Side-chain substitutions in a minibinder directed at a DUF4288 domain-containing protein

A protein surface that mixes aromatic rings with charges of both signs poses a twofold problem: a binder has to cover the nonpolar groups while leaving the polar ones either paired or in contact with water. The site considered here, on a DUF4288 domain-containing protein from Gammaproteobacteria, was of this kind and was formed largely by β-strands. All structures and binding outcomes described below were predicted by computation, and none was measured in an experiment.

Target sequence: MKNRYAAKLLFQFRIVTSGRTNKVRDIEERIIICAQENAELAYKYSKSYGIESEYHYKNDSGGKVFFEFIGVIDLLHLGNETTKEEVWYDIRRAVNPMERRKKLVPAKHELSAFRK

Starting sequence of the 94-residue minibinder: MKVLIPASRDDHQPMRVMREIIKRANKDPDVEVIVVDSSSFPSGDPIRLIIRRDSSGNVVAEIGLGDEMRRVVSDDPEEVIEVVKAILEELLRR

Structure prediction before any mutation:
């Protein structure tokens, strides 16, 4: 029987110019969904996916840019507790979250899909 | 052979839809992928590749070499990517 898993993957953009590399790098966090028999297989699938996602190119400043997989930073079993629409959940404790809504919840225009 | 791809305005990174095409190009050691400002074209005869959306929401890919221009249009980005990869293979063999 296969189960739904969500994996959170971490990547970086590393730039090499004349044998030197940047220390401040852009990163990408990516969530993927897979169906696997168990967590070990889901983890192996997720690592392979990350490695196979790598690429490189030259930028217009003469640097060579490497998009590199760093690792699987979290793996969640979605099980029966979620529907097809739920791809991630995290249950934590927080102090007065509703009362701090303005601090915790961005305005609509601050969400990535609404920014220019 | 050089393959030119326009940069994203924000980060000088390639558009995300280009990832599969760049990965394919990376398999050929004689191919150099360069991500450039769309207004800049180096001398020579590079393969020029642009992917965009039209007013109807379709994905449009335009692949040029010299005076030749090939266009692929579909509402399915994966279909466009696969056709573009096939065209790139053809052009690289010339």
């Amino acid at each position: 029987m296969k189960n739904r898993y969500a994996a959170k993957l971490l990547f970086q953009f590393r730039i090499v110019t004349s044998g030197r590399t940047n220390k401040v790098r852009d990163i990408e966090e990516r969530i993927i969904i897979c169906a696997q028999e168990n967590a070990e297989l889901a983890y192996k699938y997720s690592k392979s996916y990350g490695i196979e996602s790598e690429y490189h190119y030259k930028n217009d400043s003469g640097g060579k840019v490497f998009f590199e997989f760093i690792g699987v930073i979290d793996l969640l079993h979605l099980g029966n507790e979620t529907t097809k629409e739920e791809v991630w959940y995290d249950i934590r404790r927080a102090v007065n979250p509703m009362e701090r809504r303005k601090k915790l919840v961005p305005a609509k225009h601050e969400l990535s899909a609404f920014r220019k | 052979m050089k393959v030119l791809i326009p940069a994203s305005r924000d980060d000088h990174q390639p558009m995300r839809v280009m990832r599969e095409i760049i990965k394919r190009a990376n398999k050929d050691p004689d191919v150099e992928v360069i991500v450039v400002d769309s207004s800049s074209f180096p001398s020579g005869d590079p393969i020029r590749l642009i992917i965009r959306r039209d007013s109807s929401g379709n994905v449009v890919a335009e692949i040029g070499l010299g005076d030749e221009m090939r266009r692929v249009v579909s509402d399915d980005p994966e279909e466009v990517i696969e056709v573009v990869k096939a065209i790139l293979e053809e052009l690289l063999r010339r």

The starting binder met the target through its first helix and second strand. On the helix, Gln13 touched target Phe13 and Asp26, Pro14 lay against target Tyr57, and Arg16 paired with target Glu28. Binder Arg19, Ile22 and Lys23 gathered around target Tyr55, and Asn26 met target His56. On the strand, Glu32, Val33 and Val35 ran alongside target Tyr57 and Lys58. Each trial mutated the best design so far, termed the reference, and was compared with it. Mutated positions always belong to the binder.

Trial 1 combined Gln13 to Trp, Asn26 to Gln, Glu32 to Val and Val35 to Ala, and predicted binding was greatly reduced. In the reference, Gln13 hydrogen-bonded to target Asp26, Asn26 bonded to the backbone of target His56, Glu32 formed a salt bridge with target Lys58, and Val35 rested on target Tyr57. The variant could not be placed reliably on the target. Loss of a charge pair, reduced cover for the tyrosine and altered hydrogen-bond geometry were all plausible causes, but they could not be separated.

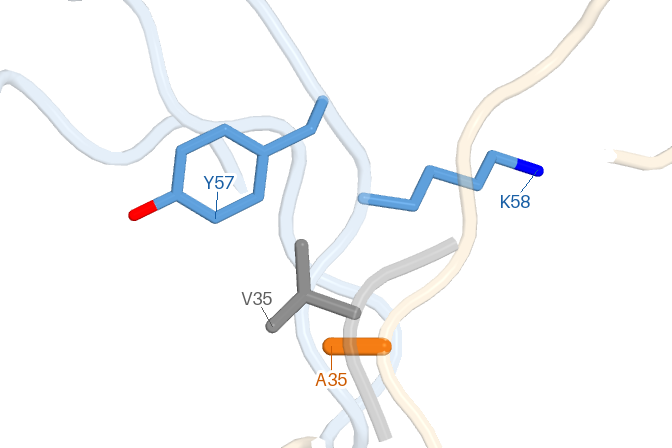
Val35 to Ala near target Tyr57 and Lys58, with the variant laid onto the earlier pose and the old side chain in gray, the new one in orange and target residues in blue. Throughout, dashed lines are the polar contacts of just the one model drawn; only those that persist from model to model count as bonds in the text.

In trial 2, Arg16 to Ile and Arg19 to Ala made the modelled interaction weaker. Both helix arginines had been close to the like charge of target Arg30, but Arg16 also paired with target Glu28, and Arg19 lay against target Tyr55. No dependable binding geometry emerged without them, suggesting that these contacts were worth more than any relief from repulsion.

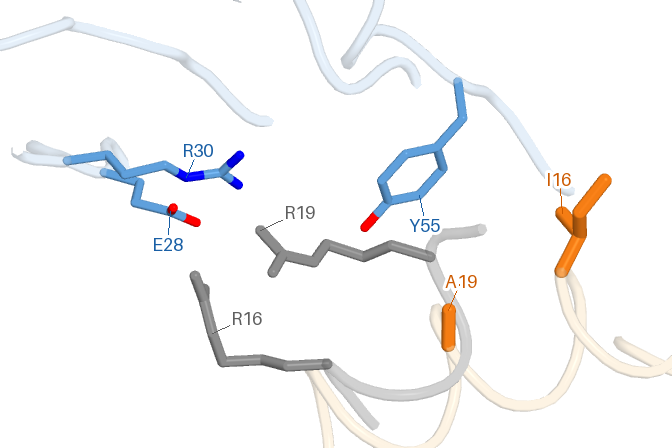
Arg16 to Ile and Arg19 to Ala, with target Glu28, Arg30 and Tyr55.

Trial 3, Arg70 to Glu, left predicted binding essentially unchanged. Neither side chain at this position in the fifth strand made persistent contact with the target, which probably explained why reversing the charge was tolerated. Elsewhere, binder Glu32 lost its packing against target Lys58 at no evident cost. The mutation was not retained.

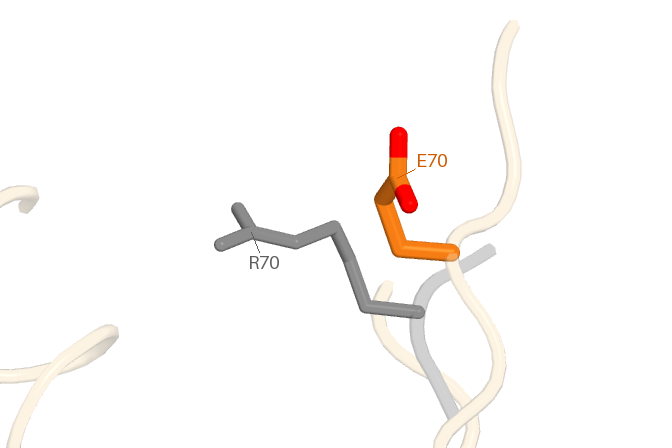
Arg70 to Glu, with no target residue near enough to be drawn.

With Lys23 to Leu in trial 4, the modelled interaction became much weaker. The lysine had reached from the helix across target Ser53 and Tyr55 and hydrogen-bonded to the backbone of target Glu52. Leucine offers a nonpolar surface but is shorter, branched and unable to donate a side-chain hydrogen bond. The variant had no well-defined placement, so the position appeared to need the reach of lysine, its amino group, or both.

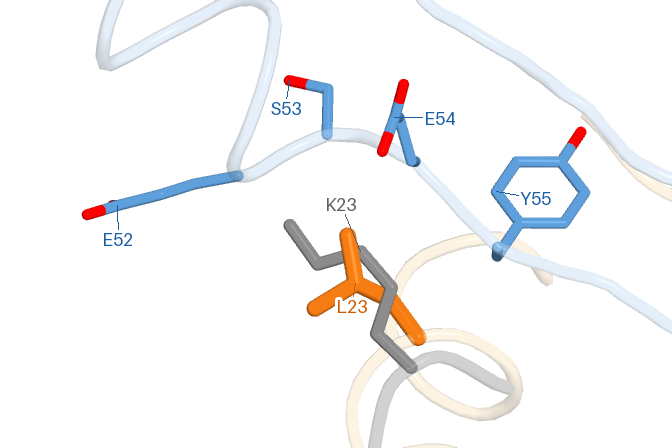
Lys23 to Leu beside target Glu52, Ser53, Glu54 and Tyr55.

Trial 5 changed Asp75 to Asn, and predicted binding improved. This loop residue had no lasting contact with the target in either form, but the binder's second strand gained packing, with Ile34 against target Lys58 and Val36 against target Asp60. Removing a negative charge may have acted indirectly, although the contacts did not reveal how. The variant became the reference.

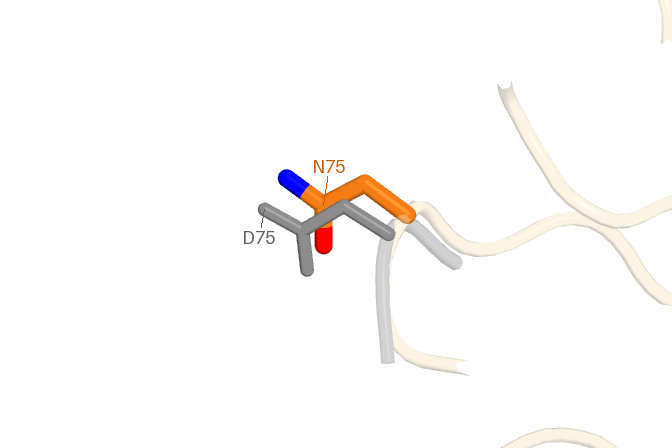
Asp75 to Asn, with no target residue within drawing range.

Pro14 to Ser and Asp37 to Gly, made together in trial 6, strengthened the modelled interaction. Binder Asp37, in the loop after the second strand, had made a backbone hydrogen bond to target Asp60 while bringing two carboxylates close together. Glycine kept the bond and removed the like charge, a plausible source of the gain. Ser14 gave up the proline's contact with target Tyr57, and binder Ile34 no longer packed against target Lys58. The serine might nevertheless have contributed through the helix, since neither mutation was tested alone. Both were carried forward.

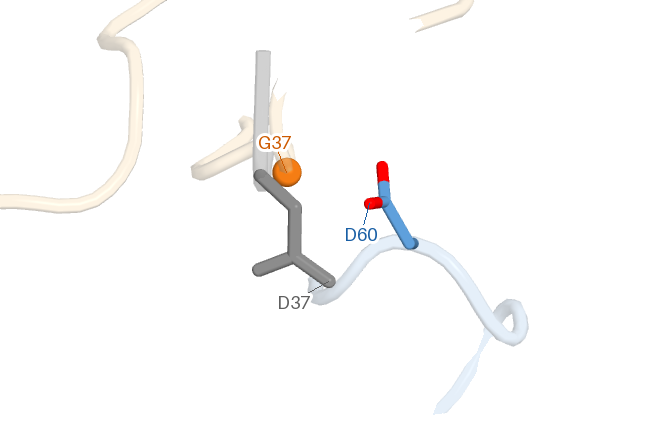
Asp37 to Gly next to target Asp60.

In trial 7, Ile22 to Met reduced predicted binding. The isoleucine had sat on target Tyr55, whereas methionine reached both Tyr55 and Tyr57. The wider contact thus brought no net benefit, perhaps because a flexible methionine costs more to immobilize or fitted the ring less snugly than the compact, branched isoleucine.

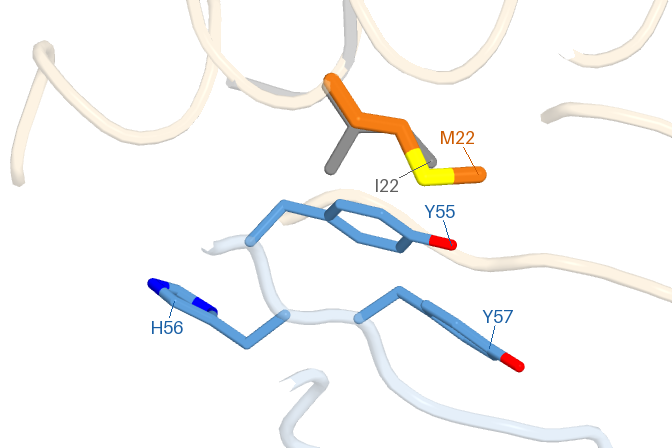
Ile22 to Met, with target Tyr55, His56 and Tyr57.

Trial 8 introduced Arg9 to Lys, and the modelled interaction stayed about the same. The exchange conserved the positive charge in a loop where neither residue engaged the target consistently. The reference kept its arginine.

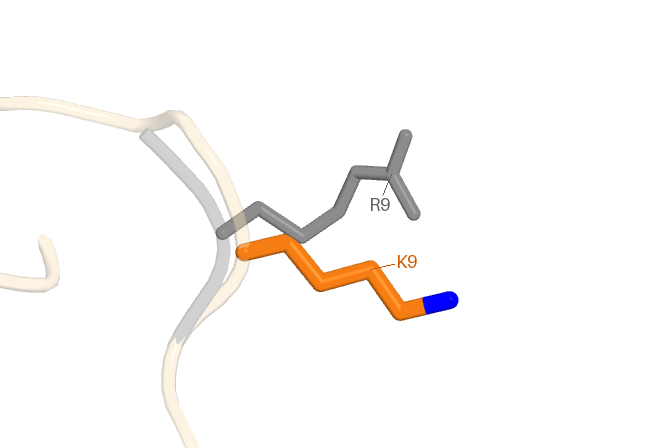
Arg9 to Lys, with no target residue close enough to appear.

Trial 9 paired Asp10 to Glu with His12 to Phe and sharply reduced predicted binding. Neither position 10, in a loop, nor position 12, early in the first helix, held a stable target contact before or after mutation. The contacts therefore did not explain the loss.

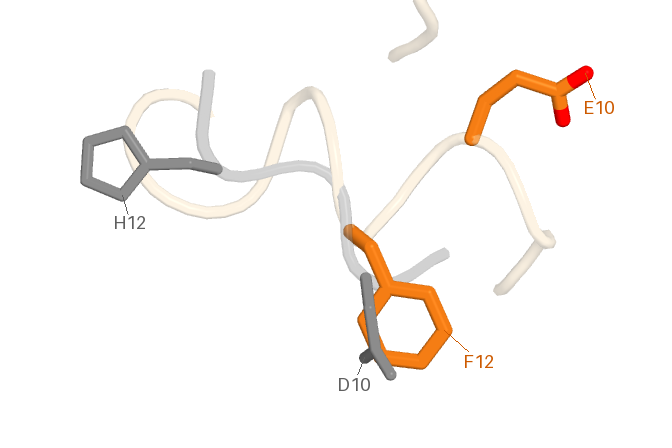
Asp10 to Glu and His12 to Phe, with the old binder laid onto the new pose and no target residue near enough to be drawn.

After Glu32 to Arg and Val36 to Gly in trial 10, the modelled interaction was weaker. Glu32 had lain against target Lys58 and formed a salt bridge with it, whereas arginine put a second positive charge beside that lysine. Further along the strand, glycine preserved only a trace of the valine's contact with target Asp60. Charge repulsion, lost packing and the poor strand propensity of glycine could each have played a part.

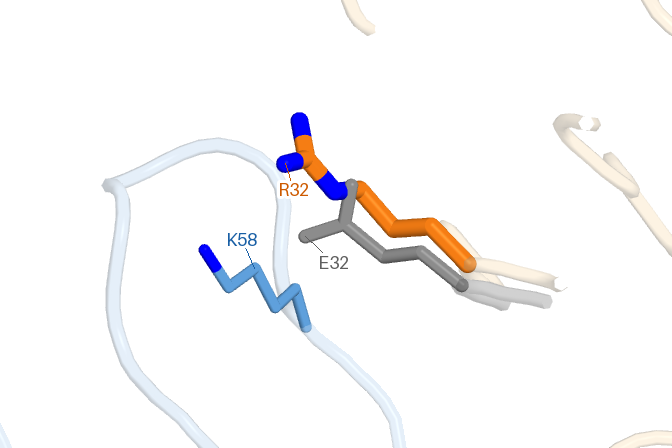
Glu32 to Arg beside target Lys58.

In trial 11, Ile22 to Ala and Asn26 to Leu caused a large reduction in predicted binding, and the binder's position became uncertain. Alanine lacks most of the surface that Ile22 had presented to target Tyr55. Leucine resembles asparagine in shape but has no amide with which to bond to the backbone of target His56. The pair probably loosened two anchors on successive turns of the helix, in unknown proportions.

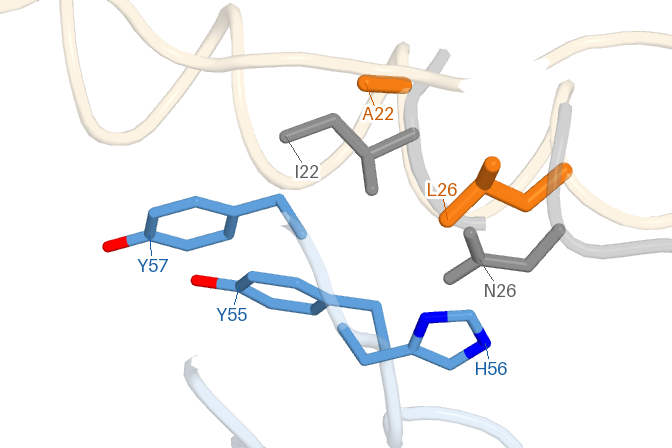
Ile22 to Ala and Asn26 to Leu, laid onto the earlier pose, with target Tyr55, His56 and Tyr57.

Trial 12 comprised Arg19 to Leu, Asn26 to Gly, Glu32 to Thr and Val33 to Asp; the modelled interaction was far weaker. In this reference, Arg19 formed a salt bridge with target Glu28 as well as touching target Tyr55. The mutations thus removed the charged partners of target Glu28 and Lys58, deleted the side chain that met target His56, and put a carboxylate where valine had covered target Tyr57. Any of these could have contributed to the absence of a credible complex.

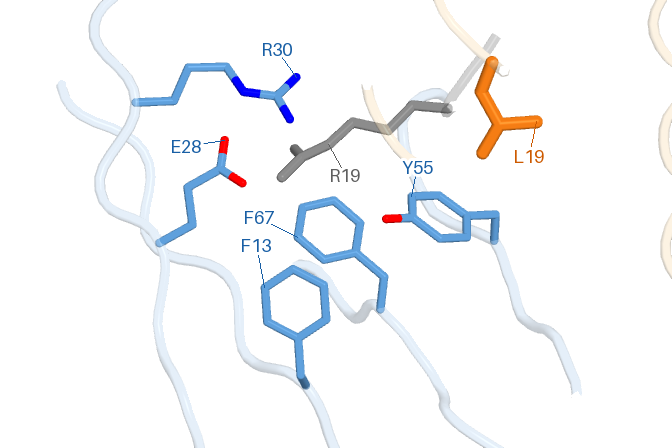
Arg19 to Leu among target Phe13, Glu28, Arg30, Tyr55 and Phe67.

Arg19 to Glu, Ile22 to Leu, Glu32 to Tyr and Gly37 to Ala were tested in trial 13, where predicted binding was greatly reduced. No reliable arrangement was obtained, so interpretation rested on the former contacts. Glutamate at position 19 might have suited target Arg30, but it would also have faced target Glu28, the arginine's former partner. Tyr32 could not replace the salt bridge to target Lys58, Leu22 changed the shape offered to target Tyr55, and Ala37 may have constrained the backbone that bonded to target Asp60.

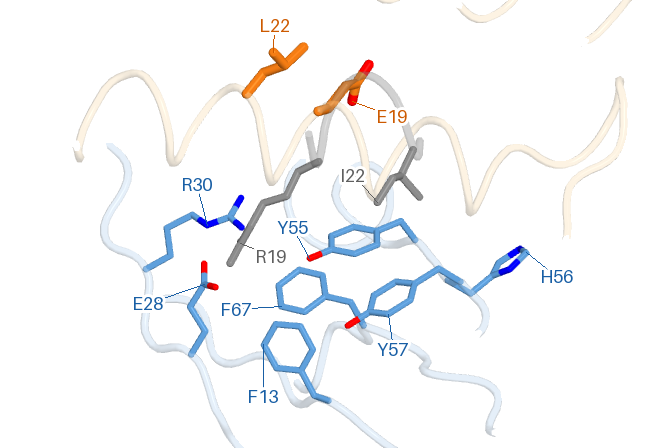
Arg19 to Glu and Ile22 to Leu, laid onto the earlier pose, with target residues including Glu28, Arg30, Tyr55 and Tyr57.

Trial 14 brought together Arg19 to Glu, Lys23 to Leu, Val33 to Phe and Val35 to Ala, and the modelled interaction weakened severely. The two valines had packed against target Tyr57 while their backbones hydrogen-bonded to that of target Lys58. Enlarging one and shrinking the other may have disturbed this strand pairing, and the variant found no settled position. However, Lys23 to Leu had been very damaging alone, so the result said little about the other three mutations.

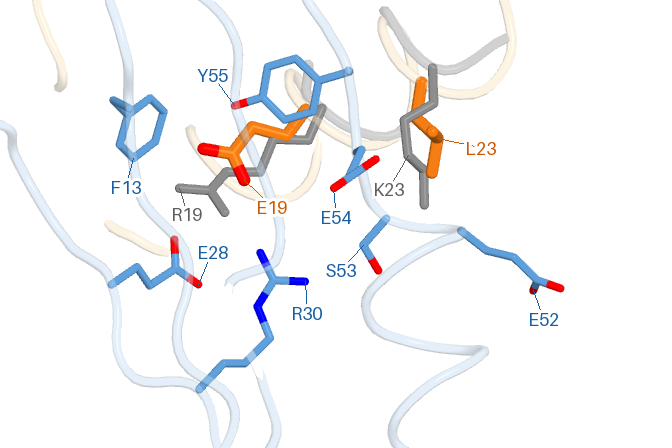
Arg19 to Glu and Lys23 to Leu, with target residues including Glu28, Arg30, Glu52, Ser53 and Tyr55.

Trial 15 combined His12 to Phe, Gln13 to Asn, Arg53 to Lys and Leu65 to Arg, and predicted binding was improved. Positions 12 and 13 lay in the first helix, 53 in the third strand and 65 in the fourth. None engaged the target persistently before or after, Gln13 having already lost its initial contacts, so the gain had no direct explanation at the interface. Phe12 was evidently acceptable here, which suggested that the loss in trial 9 arose from Asp10 to Glu or from that particular pairing. All four mutations entered the reference.

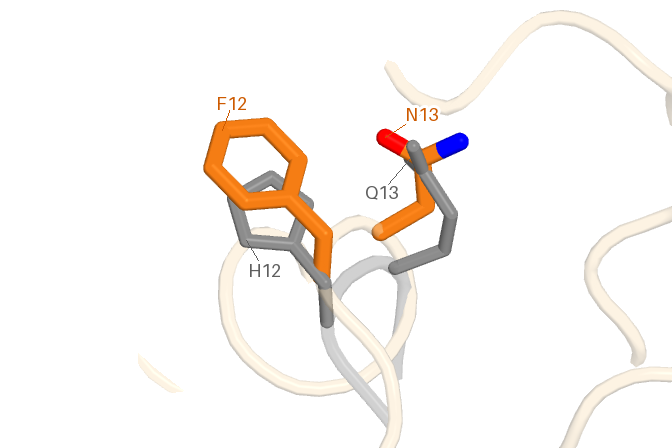
His12 to Phe and Gln13 to Asn, with no target residue close enough to be shown.

In trial 16, Val35 to Phe gave a weaker modelled interaction. Phenylalanine still touched target Tyr57, kept the backbone bond to target Lys58 and added one to target Asp60, but neighbouring binder Val36 lost its packing against Asp60. The larger ring may have shifted the strand at a cost that the new bond did not repay.

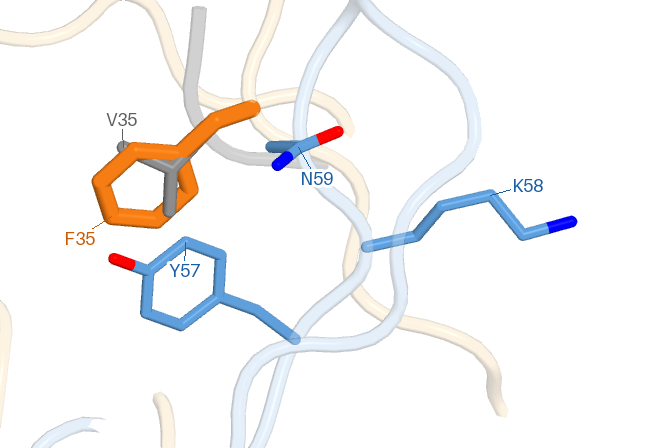
Val35 to Phe, with target Tyr57, Lys58 and Asn59.

Trial 17 introduced Arg19 to Lys, Glu32 to Ile, Val33 to Ala and Val36 to Ile, which greatly reduced predicted binding and left the binding mode unresolved. Lysine kept the charge at position 19 but lacked the flat guanidinium group that may have suited target Glu28 and Tyr55. Ile32 could not form a salt bridge with target Lys58, Ala33 offered less surface to target Tyr57, and Ile36 added bulk near target Asp60. Their individual effects were not isolated.

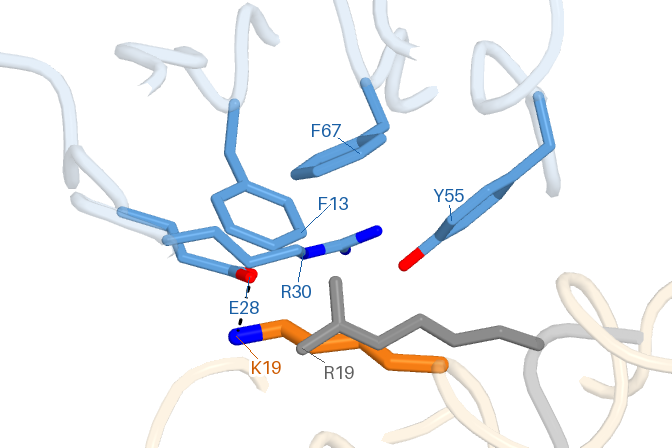
Arg19 to Lys among target Phe13, Glu28, Arg30, Tyr55 and Phe67.

The best design overall was that of trial 15, with predicted binding greatly improved over the start. It carried His12 to Phe, Gln13 to Asn, Pro14 to Ser, Asp37 to Gly, Arg53 to Lys, Leu65 to Arg and Asp75 to Asn. Its interface was predicted with confidence and included a salt bridge from binder Arg9 to target Asp26, while Arg19 rather than Arg16 paired with target Glu28.

Final sequence: MKVLIPASRDDFNSMRVMREIIKRANKDPDVEVIVVGSSSFPSGDPIRLIIRKDSSGNVVAEIGRGDEMRRVVSNDPEEVIEVVKAILEELLRR

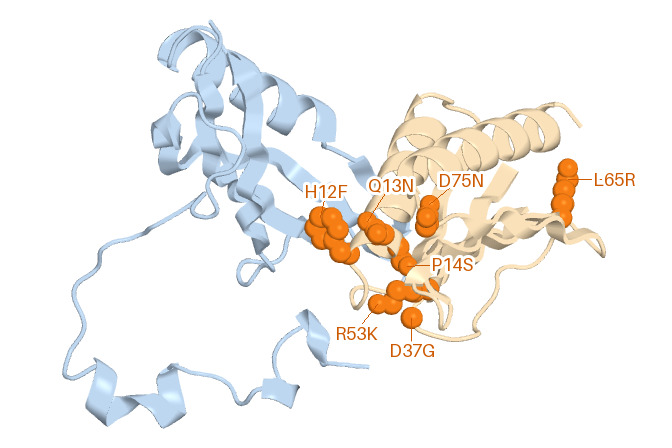
The whole final complex, with the target in pale blue, the binder in pale orange and side chains that differ from the start as orange spheres.

Overall, the predictions favored a helix that surrounded target Tyr55 and a strand that paired with the backbone of target Lys58. Single mutations gave the clearest preferences: Lys23 over leucine for reaching the backbone of target Glu52, Ile22 over methionine on target Tyr55, and Val35 over phenylalanine on target Tyr57. Combined mutations gave less direct support for arginine at 19 opposite target Glu28, a small amide at 26 against target His56, an acid at 32 opposite target Lys58, and compact, branched side chains at 33 and 36. Beside target Asp60, the favored designs had an uncharged glycine at 37 that bonded through its backbone. The predictions argued against adding like charges near target Glu28, Lys58 or Asp60, replacing polar anchors with hydrocarbon, and enlarging the residues on the two tyrosines merely to gain contacts. Positions away from the interface could also shift predicted binding in either direction and could not be assumed neutral.